Engineer: What is the target, and where is its site?

Analyst: It is the bacterial [ribosomal protein bS18]-alanine N-acetyltransferase. The site spans strands bearing Phe63, His68, Met70 and Arg131, a helix bearing Tyr36, and nearby loops. Every structure and effect here is computed from a model of the interface, not measured.

Engineer: The target sequence is: MEGVKIRDMSHDDLPAVLKIADQSFTTPWSLSSFEYELGSRDAVLKVAELNGTLIGYVCIRAFLDITHVMDLALIKEHRQLGVGGMLFLEALQEIKEARPDTEHITLEVRESNTAARKLYEKFGFREKGRRKEYYSSPNEDGIIMGLDLNKVVPE

Our first baseline is this 68-residue minibinder: NDDFAKLFLRIRMSGMIEFAIERRKDNPEELKELIRRAVEELDLTPDDLSEEYGFDKEDVEEVIKEYQ

The predicted pose of the binder on its target:
Amino acid sequence: MEGVKIRDMSHDDLPAVLKIADQSFTTPWSLSSFEYELGSRDAVLKVAELNGTLIGYVCIRAFLDITHVMDLALIKEHRQLGVGGMLFLEALQEIKEARPDTEHITLEVRESNTAARKLYEKFGFREKGRRKEYYSSPNEDGIIMGLDLNKVVPE
Amino acid sequence: NDDFAKLFLRIRMSGMIEFAIERRKDNPEELKELIRRAVEELDLTPDDLSEEYGFDKEDVEEVIKEYQ
């Protein structure tokens, strides 16, 4: 995606980040959750910009050889035109650069979110587990998905 | 506030921790290292590891004692 830049999230980004989260999720992260992660030594938070406008964000934590996607969102206009896949790939590349010892990426997704699950499967993510009633509003199972970075990721 | 944010974010890490355990379930030494790192880096307690992830609490406490 031409013109998209990935950079570190700053506290000044939070109003725009919160707006994206509110538009993306029924139970979005609070301001205090983002602030807590921004101050954590084990968390990395990035934003995606297009022409100076935030179009997405990702929040990750590393533990052992795993990088976990704590939260990830794109504005709606960029989900449906193939941009979501390209942005996700760029975010994965930034994560690999920030955490070169990562061997696996994991995330959770609502069971009913078929579009996100199909997108992640295209990048090589596979279902690894299930968390009963992990999500609320409505109550729903969460699917744990994992990607093994030692395999070639299709583009 | 910070207390609620900590609890919420700990829940959000649980999939990562389950994945890490599953990958190591047949390797006792790797599980001991996981326990040590979870206590040290994720601020989990023996009760957390036992109740949420199924570790034997005595085993967790033994690992923590060796680390100290």
């Amino acid at each position: 995606m031409e013109g998209v830049k990935i950079r570190d999230m700053s506290h000044d980004d939070l109003p725009a980040v919160l707006k994206i989260a509110d538009q993306s999720f029924t139970t979005p992260w609070s301001l205090s959750s983002f602030e807590y992660e921004l101050g954590s030594r084990d968390a990395v938070l990035k934003v995606a910009e297009l022409n100076g406008t935030l179009i997405g964000y990702v929040c990750i934590r590393a533990f052992l050889d795993i990088t976990h996607v704590m939260d990830l969102a794109l504005i709606k206009e960029h989900r449906q035109l193939g941009v979501g896949g390209m942005l996700f790939l760029e975010a994965l590349q930034e994560i690999k650069e920030a955490r070169p010892d990562t061997e696996h990426i994991t995330l959770e997704v609502r069971e009913s979110n078929t579009a996100a699950r199909k997108l992640y499967e295209k990048f090589g993510f596979r279902e690894k587990g299930r968390r009963k009633e992990y999500y609320s509003s409505p109550n729903e199972d969460g699917i744990i998905m994992g990607l093994d970075l030692n395999k070639v990721v299709p583009e | 506030n910070d207390d609620f944010a900590k609890l919420f974010l700990r829940i959000r890490m649980s999939g990562m921790i389950e994945f890490a355990i599953e990958r190591r379930k047949d390797n006792p030494e790797e599980l001991k290292e996981l326990i040590r790192r979870a206590v040290e880096e994720l601020d989990l307690t023996p009760d957390d590891l036992s109740e949420e992830y199924g570790f034997d609490k005595e085993d967790v406490e033994e690992v923590i004692k060796e680390y100290q």

What if we mutate the binder's Arg12 to Lys, Met13 to Leu, Ala20 to Leu and Glu40 to Tyr?

Analyst: That variant is predicted to bind far worse, so the baseline stays. Arg12 originally hydrogen-bonds to target His68, Met70 and Tyr134, and Met13 rests against target Arg61 and Met70. No reliable pose emerges to show which mutation matters.

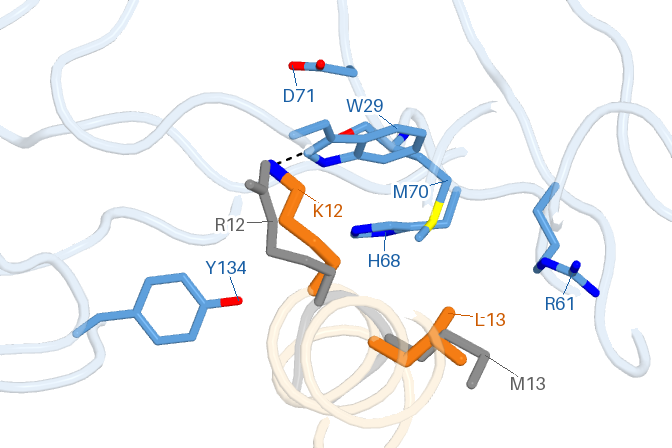
Arg12 to Lys and Met13 to Leu near target His68 and Met70, with old side chains gray, new ones orange and target residues blue. These views use one predicted model apiece and draw its polar contacts as dashes; only those that persist from model to model count as bonds in the text.

Engineer: And Phe4 to Glu, Arg12 to Lys and Glu18 to Gln?

Analyst: A predicted gain, and all three enter the baseline. Lys12 keeps touching target His68 and Met70 but leaves Tyr134. Gln18 trades a salt bridge with target Arg131 for a hydrogen bond and reaches Ile144. Position 4 stays unengaged, and no mutation earns sole credit.

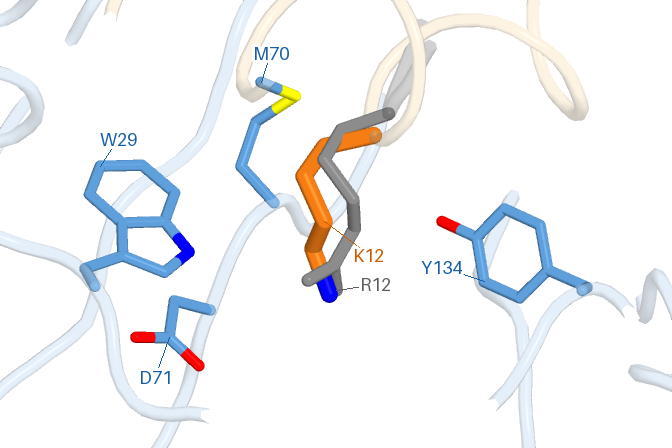
Arg12 to Lys, with target Trp29, Met70, Asp71 and Tyr134.

Engineer: What about Ala5 to Phe, Met16 to Lys and Glu33 to Tyr?

Analyst: A large predicted loss, with no dependable pose. Ala5 sits against target Ser32 and Ser33, and Met16 against Phe63, Ile66 and His68. Added bulk at the former or buried charge at the latter could be responsible.

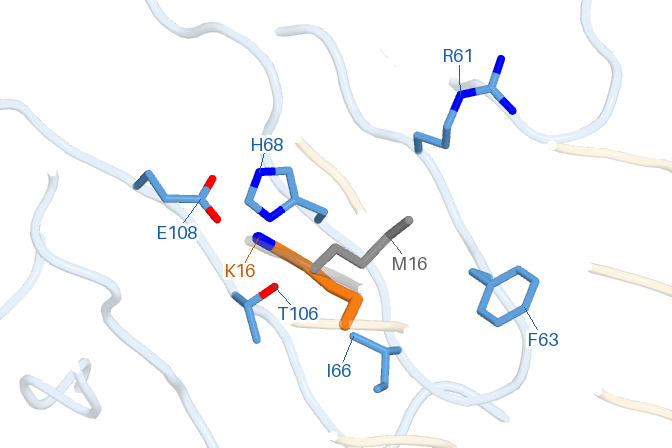
Met16 to Lys, with target Phe63, Ile66 and His68.

Engineer: Leu9 to Lys, Ile11 to Tyr, Arg23 to Leu and Arg24 to Gln?

Analyst: These are expected to reduce affinity sharply, and the binder cannot be placed reliably. Charge replaces a leucine nestled among target Trp29, Tyr36 and Met70, and both arginines that pair with target Asp65 disappear. Either could hurt.

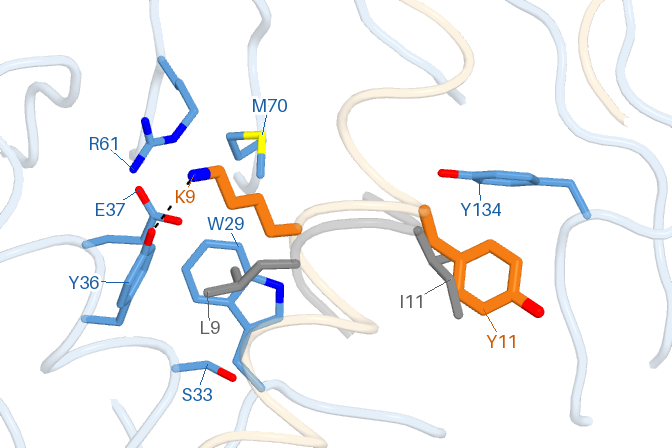
Leu9 to Lys and Ile11 to Tyr, with target Trp29, Tyr36, Met70 and Tyr134.

Engineer: How about Phe8 to Thr, Ser14 to Ala, Met16 to Gly and Ala20 to Leu?

Analyst: The variant underperforms badly in silico. Thr8 still meets target Trp29, but Ala14 cannot hydrogen-bond to target Arg131, and Gly16 gives up methionine's packing. Leu20 presses on target Leu64 and Ile66, which alanine only grazes, perhaps causing the accompanying shift in pose.

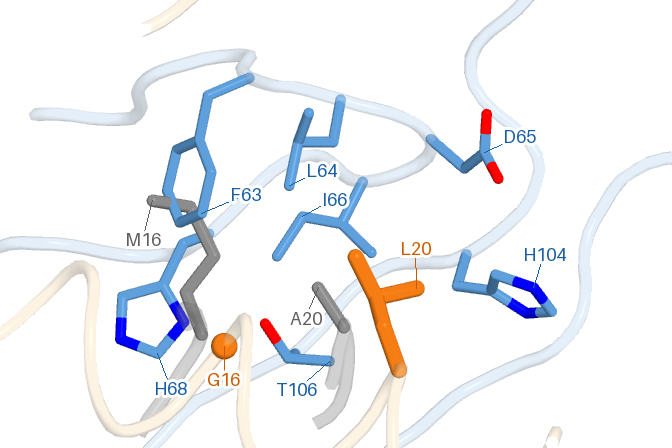
Met16 to Gly and Ala20 to Leu, with target Phe63, Leu64 and Ile66.

Engineer: Suppose we take Met16 to His, Gln18 to His and Glu52 to Gln?

Analyst: Predicted binding is much worse. His16 hydrogen-bonds to target His68, Thr106 and Glu108 but abandons Phe63 and Ile66, while His18 loses target Arg131 and Ile144. Gln52 makes no lasting contact. The new hydrogen bonds apparently do not compensate.

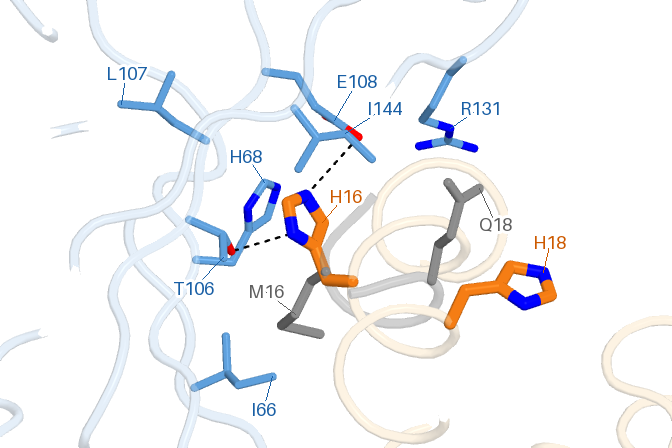
Met16 to His and Gln18 to His, with target His68, Glu108 and Arg131.

Engineer: Leu9 to Val, Ile11 to Glu, Met16 to Gly and Glu58 to Lys?

Analyst: Predicted affinity is about unchanged, so the baseline holds. Val9 loses target Trp29, Ser33 and Met70 but gains Arg61, Glu11's backbone bonds to target Tyr134, and Lys58 stays clear. With Gly16 present, binder Met13 picks up target Phe63 and His68, possibly standing in for Met16.

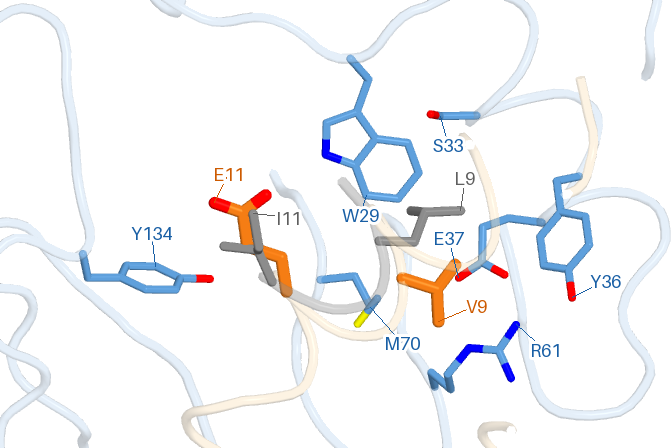
Leu9 to Val and Ile11 to Glu, with target Tyr36, Arg61 and Tyr134.

Engineer: What of Leu9 to Phe, Phe19 to Leu, Arg23 to Tyr and Glu33 to Ala?

Analyst: It is predicted to bind far worse. The pose moves, with Phe9 leaving target Trp29 and Met70 for Arg61 and Phe63. Leu19 loses target Ile66, His104 and Lys128, and uncharged Tyr23 forfeits the salt bridge to target Asp65.

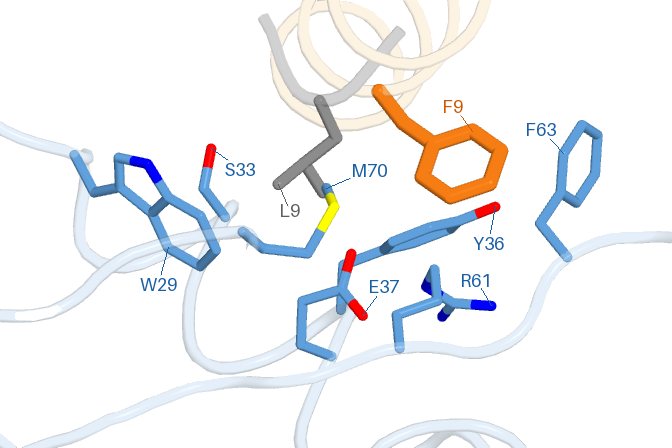
Leu9 to Phe, with target Trp29, Tyr36, Phe63 and Met70.

Engineer: And Leu34 to Asp, Arg37 to Lys, Glu41 to Phe and Asp43 to Glu?

Analyst: A steep predicted loss, without a trustworthy pose. Binder Leu34 and Arg37 cover target Phe63 and Leu64, a greasy patch that probably suits aspartate poorly. Removing Glu41's like charge beside target Asp42 does not rescue the variant.

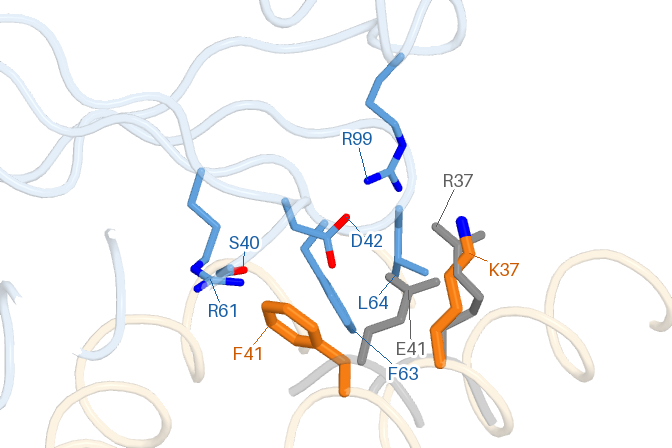
Arg37 to Lys and Glu41 to Phe, with target Asp42, Phe63 and Leu64.

Engineer: Phe8 to Asn, Ser14 to Ala, Met16 to Gly and Leu44 to Phe?

Analyst: These are expected to enhance affinity, and all join the baseline. Asn8 swaps packing on target Trp29 for a hydrogen bond to Ser33. Ala14 leans on target Arg131, Gly16 hardly touches anything, and Phe44 stays off the interface. Binder Lys12 gains a salt bridge to target Asp71. Ala14 and Gly16 also occur in the losing variant with Thr8 and Leu20, so their context seems decisive.

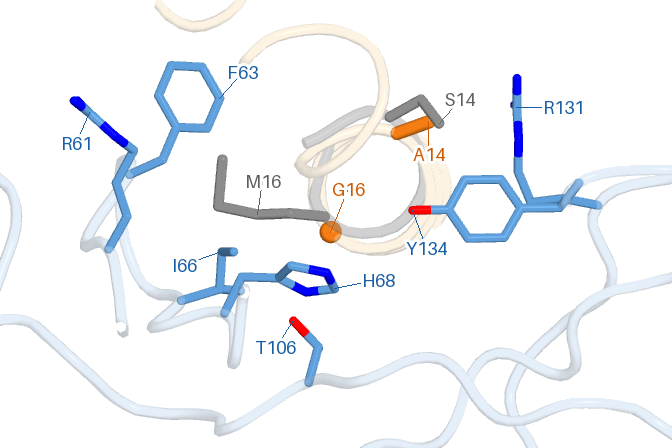
Met16 to Gly and Ser14 to Ala, with target Ile66, His68 and Arg131.

Engineer: What about Glu4 to Arg, Phe19 to Tyr and Tyr53 to Ala?

Analyst: This falls far below the new baseline in silico. Tyr19 keeps phenylalanine's contacts and adds a hydrogen bond to target His104, while positions 4 and 53 remain peripheral. Binder Asn8's hydrogen bond and Lys12's salt bridge vanish, for reasons the contacts leave unclear.

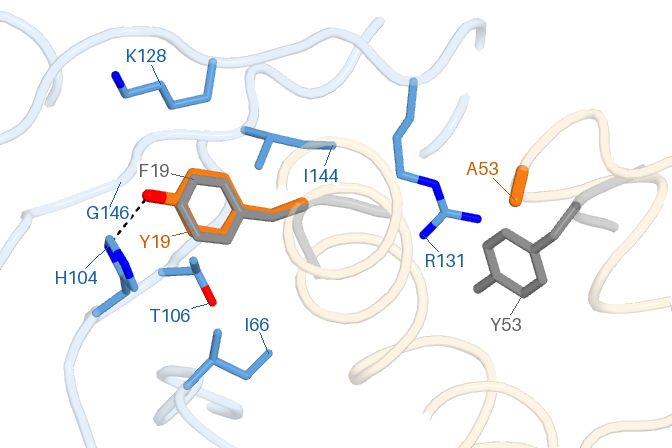
Phe19 to Tyr and Tyr53 to Ala, with target His104, Lys128 and Arg131.

Engineer: Ala5 to Pro, Arg37 to Ala and Tyr53 to Arg?

Analyst: The predicted loss is large. Pro5 adds contact with target Ser32 and Ser33, Ala37 still touches target Phe63 and Leu64, and Arg53 makes no stable contact. The same Asn8 and Lys12 bonds break, perhaps because proline, lacking an amide hydrogen, disturbs their helix.

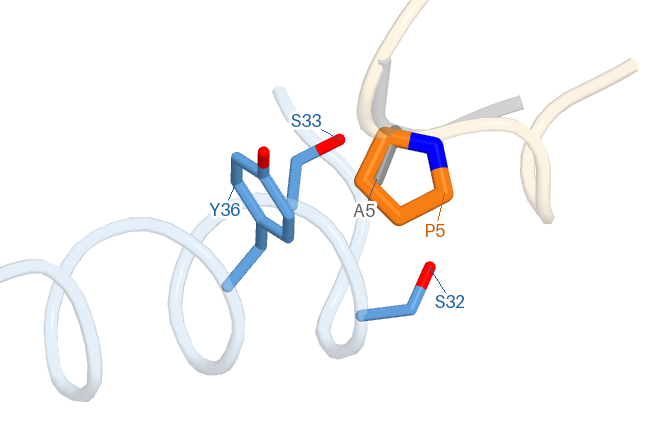
Ala5 to Pro, with target Ser32, Ser33 and Tyr36.

Engineer: How do Glu4 to Met, Gly15 to Gln and Arg37 to Ile fare?

Analyst: They are expected to reduce affinity greatly. Met4 is unengaged, and Ile37 keeps arginine's partners. Gln15 reaches target Ile144 but loses glycine's backbone hydrogen bond to Glu108, suggesting that a side chain obstructs this close approach.

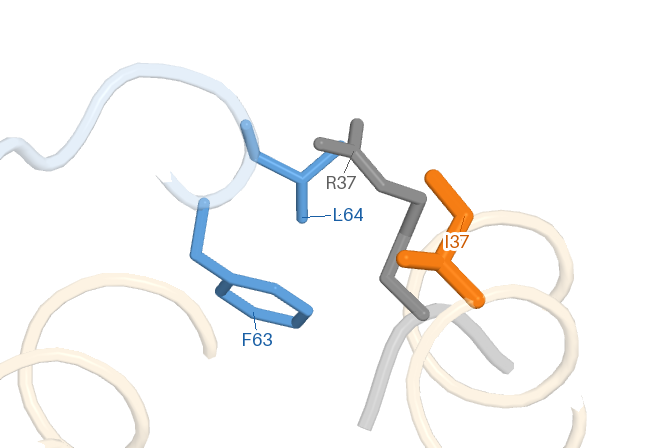
Arg37 to Ile, with target Phe63 and Leu64.

Engineer: And Lys6 to Thr, Gln18 to Glu and Leu42 to Ala?

Analyst: Predicted binding is far worse, with no credible pose. Shorter side chains may uncover target Tyr36 and Phe63. Gln18's amide bonds to target Arg131 and the Arg130 backbone, but the starting design docks with Glu18, so that reversal seems an incomplete explanation.

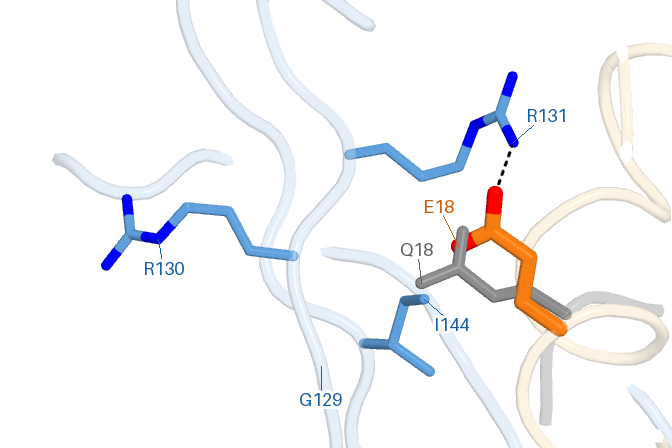
Gln18 to Glu, with target Arg130, Arg131 and Ile144.

Engineer: Ile11 to Gly, Met13 to Phe, Phe19 to Gln and Glu41 to Gln?

Analyst: That underperforms heavily in silico. Gly11 keeps its backbone bond, and Gln41 meets target Phe63. However, Phe13 trades target Met70 for Ile66, Gln19 retains only target Lys128, and binder Gln18 loses its hydrogen bonds. Lost nonpolar packing is a plausible cause.

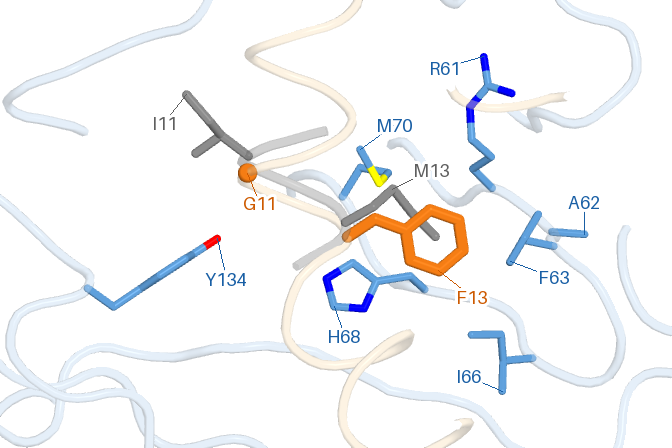
Met13 to Phe and Ile11 to Gly, with target Phe63, Met70 and Tyr134.

Engineer: What about Asn1 to Gly, Phe19 to Asn, Arg37 to Gln and Tyr53 to Glu?

Analyst: A large predicted loss. Gly1's backbone bonds to target Ser32, Glu53 pairs with target Arg131, and Gln37 keeps its packing. Yet Asn19 touches only target Thr106, and binder Lys12 and Arg23 each lose a salt bridge, which probably outweighs those additions.

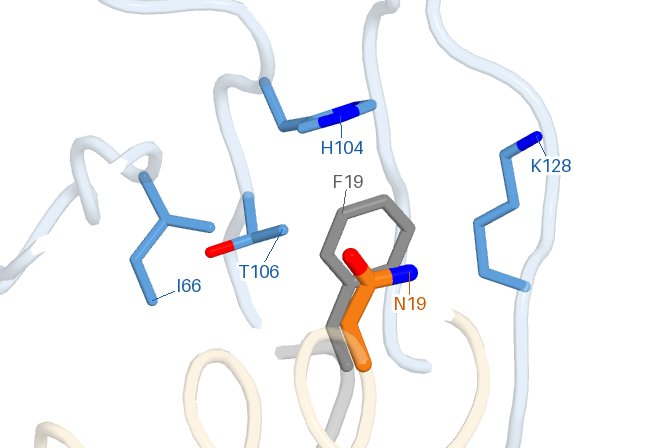
Phe19 to Asn, with target Ile66, His104, Thr106 and Lys128.

Engineer: Which design is best overall?

Analyst: The baseline carrying Glu4, Asn8, Lys12, Ala14, Gly16, Gln18 and Phe44. It has a confidently modelled interface and is predicted to bind far better than the start: NDDEAKLNLRIKMAGGIQFAIERRKDNPEELKELIRRAVEELDFTPDDLSEEYGFDKEDVEEVIKEYQ

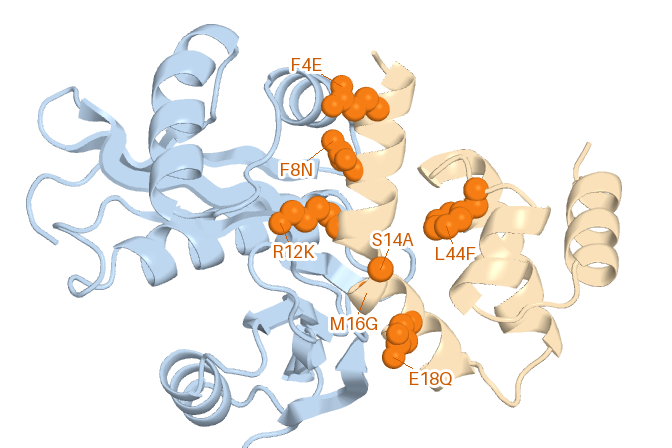
The final complex, with the target pale blue, the binder pale orange and changed side chains as orange spheres.

Engineer: So what does this target want?

Analyst: The predictions favor a close-fitting first helix, though grouped mutations make each preference an inference. Binder Leu9 and Met13 supply nonpolar packing against target Arg61 and Met70, and Phe19 covers target Ile66, His104, Thr106 and Lys128. Small residues suit positions 14 to 16, especially Gly15 beside target Glu108.

Among polar contacts, they favor Asn8 with target Ser33, Lys12 with Asp71, Gln18 with Arg131, and Arg23 and Arg24 with Asp65. On the binder's second helix, Leu34, Arg37 and Leu42 cover target Phe63 and Leu64.

They argue against charge at binder positions 9, 16 and 34, extra bulk at 5, 15 and 20, and trading Phe19's packing for polar contacts.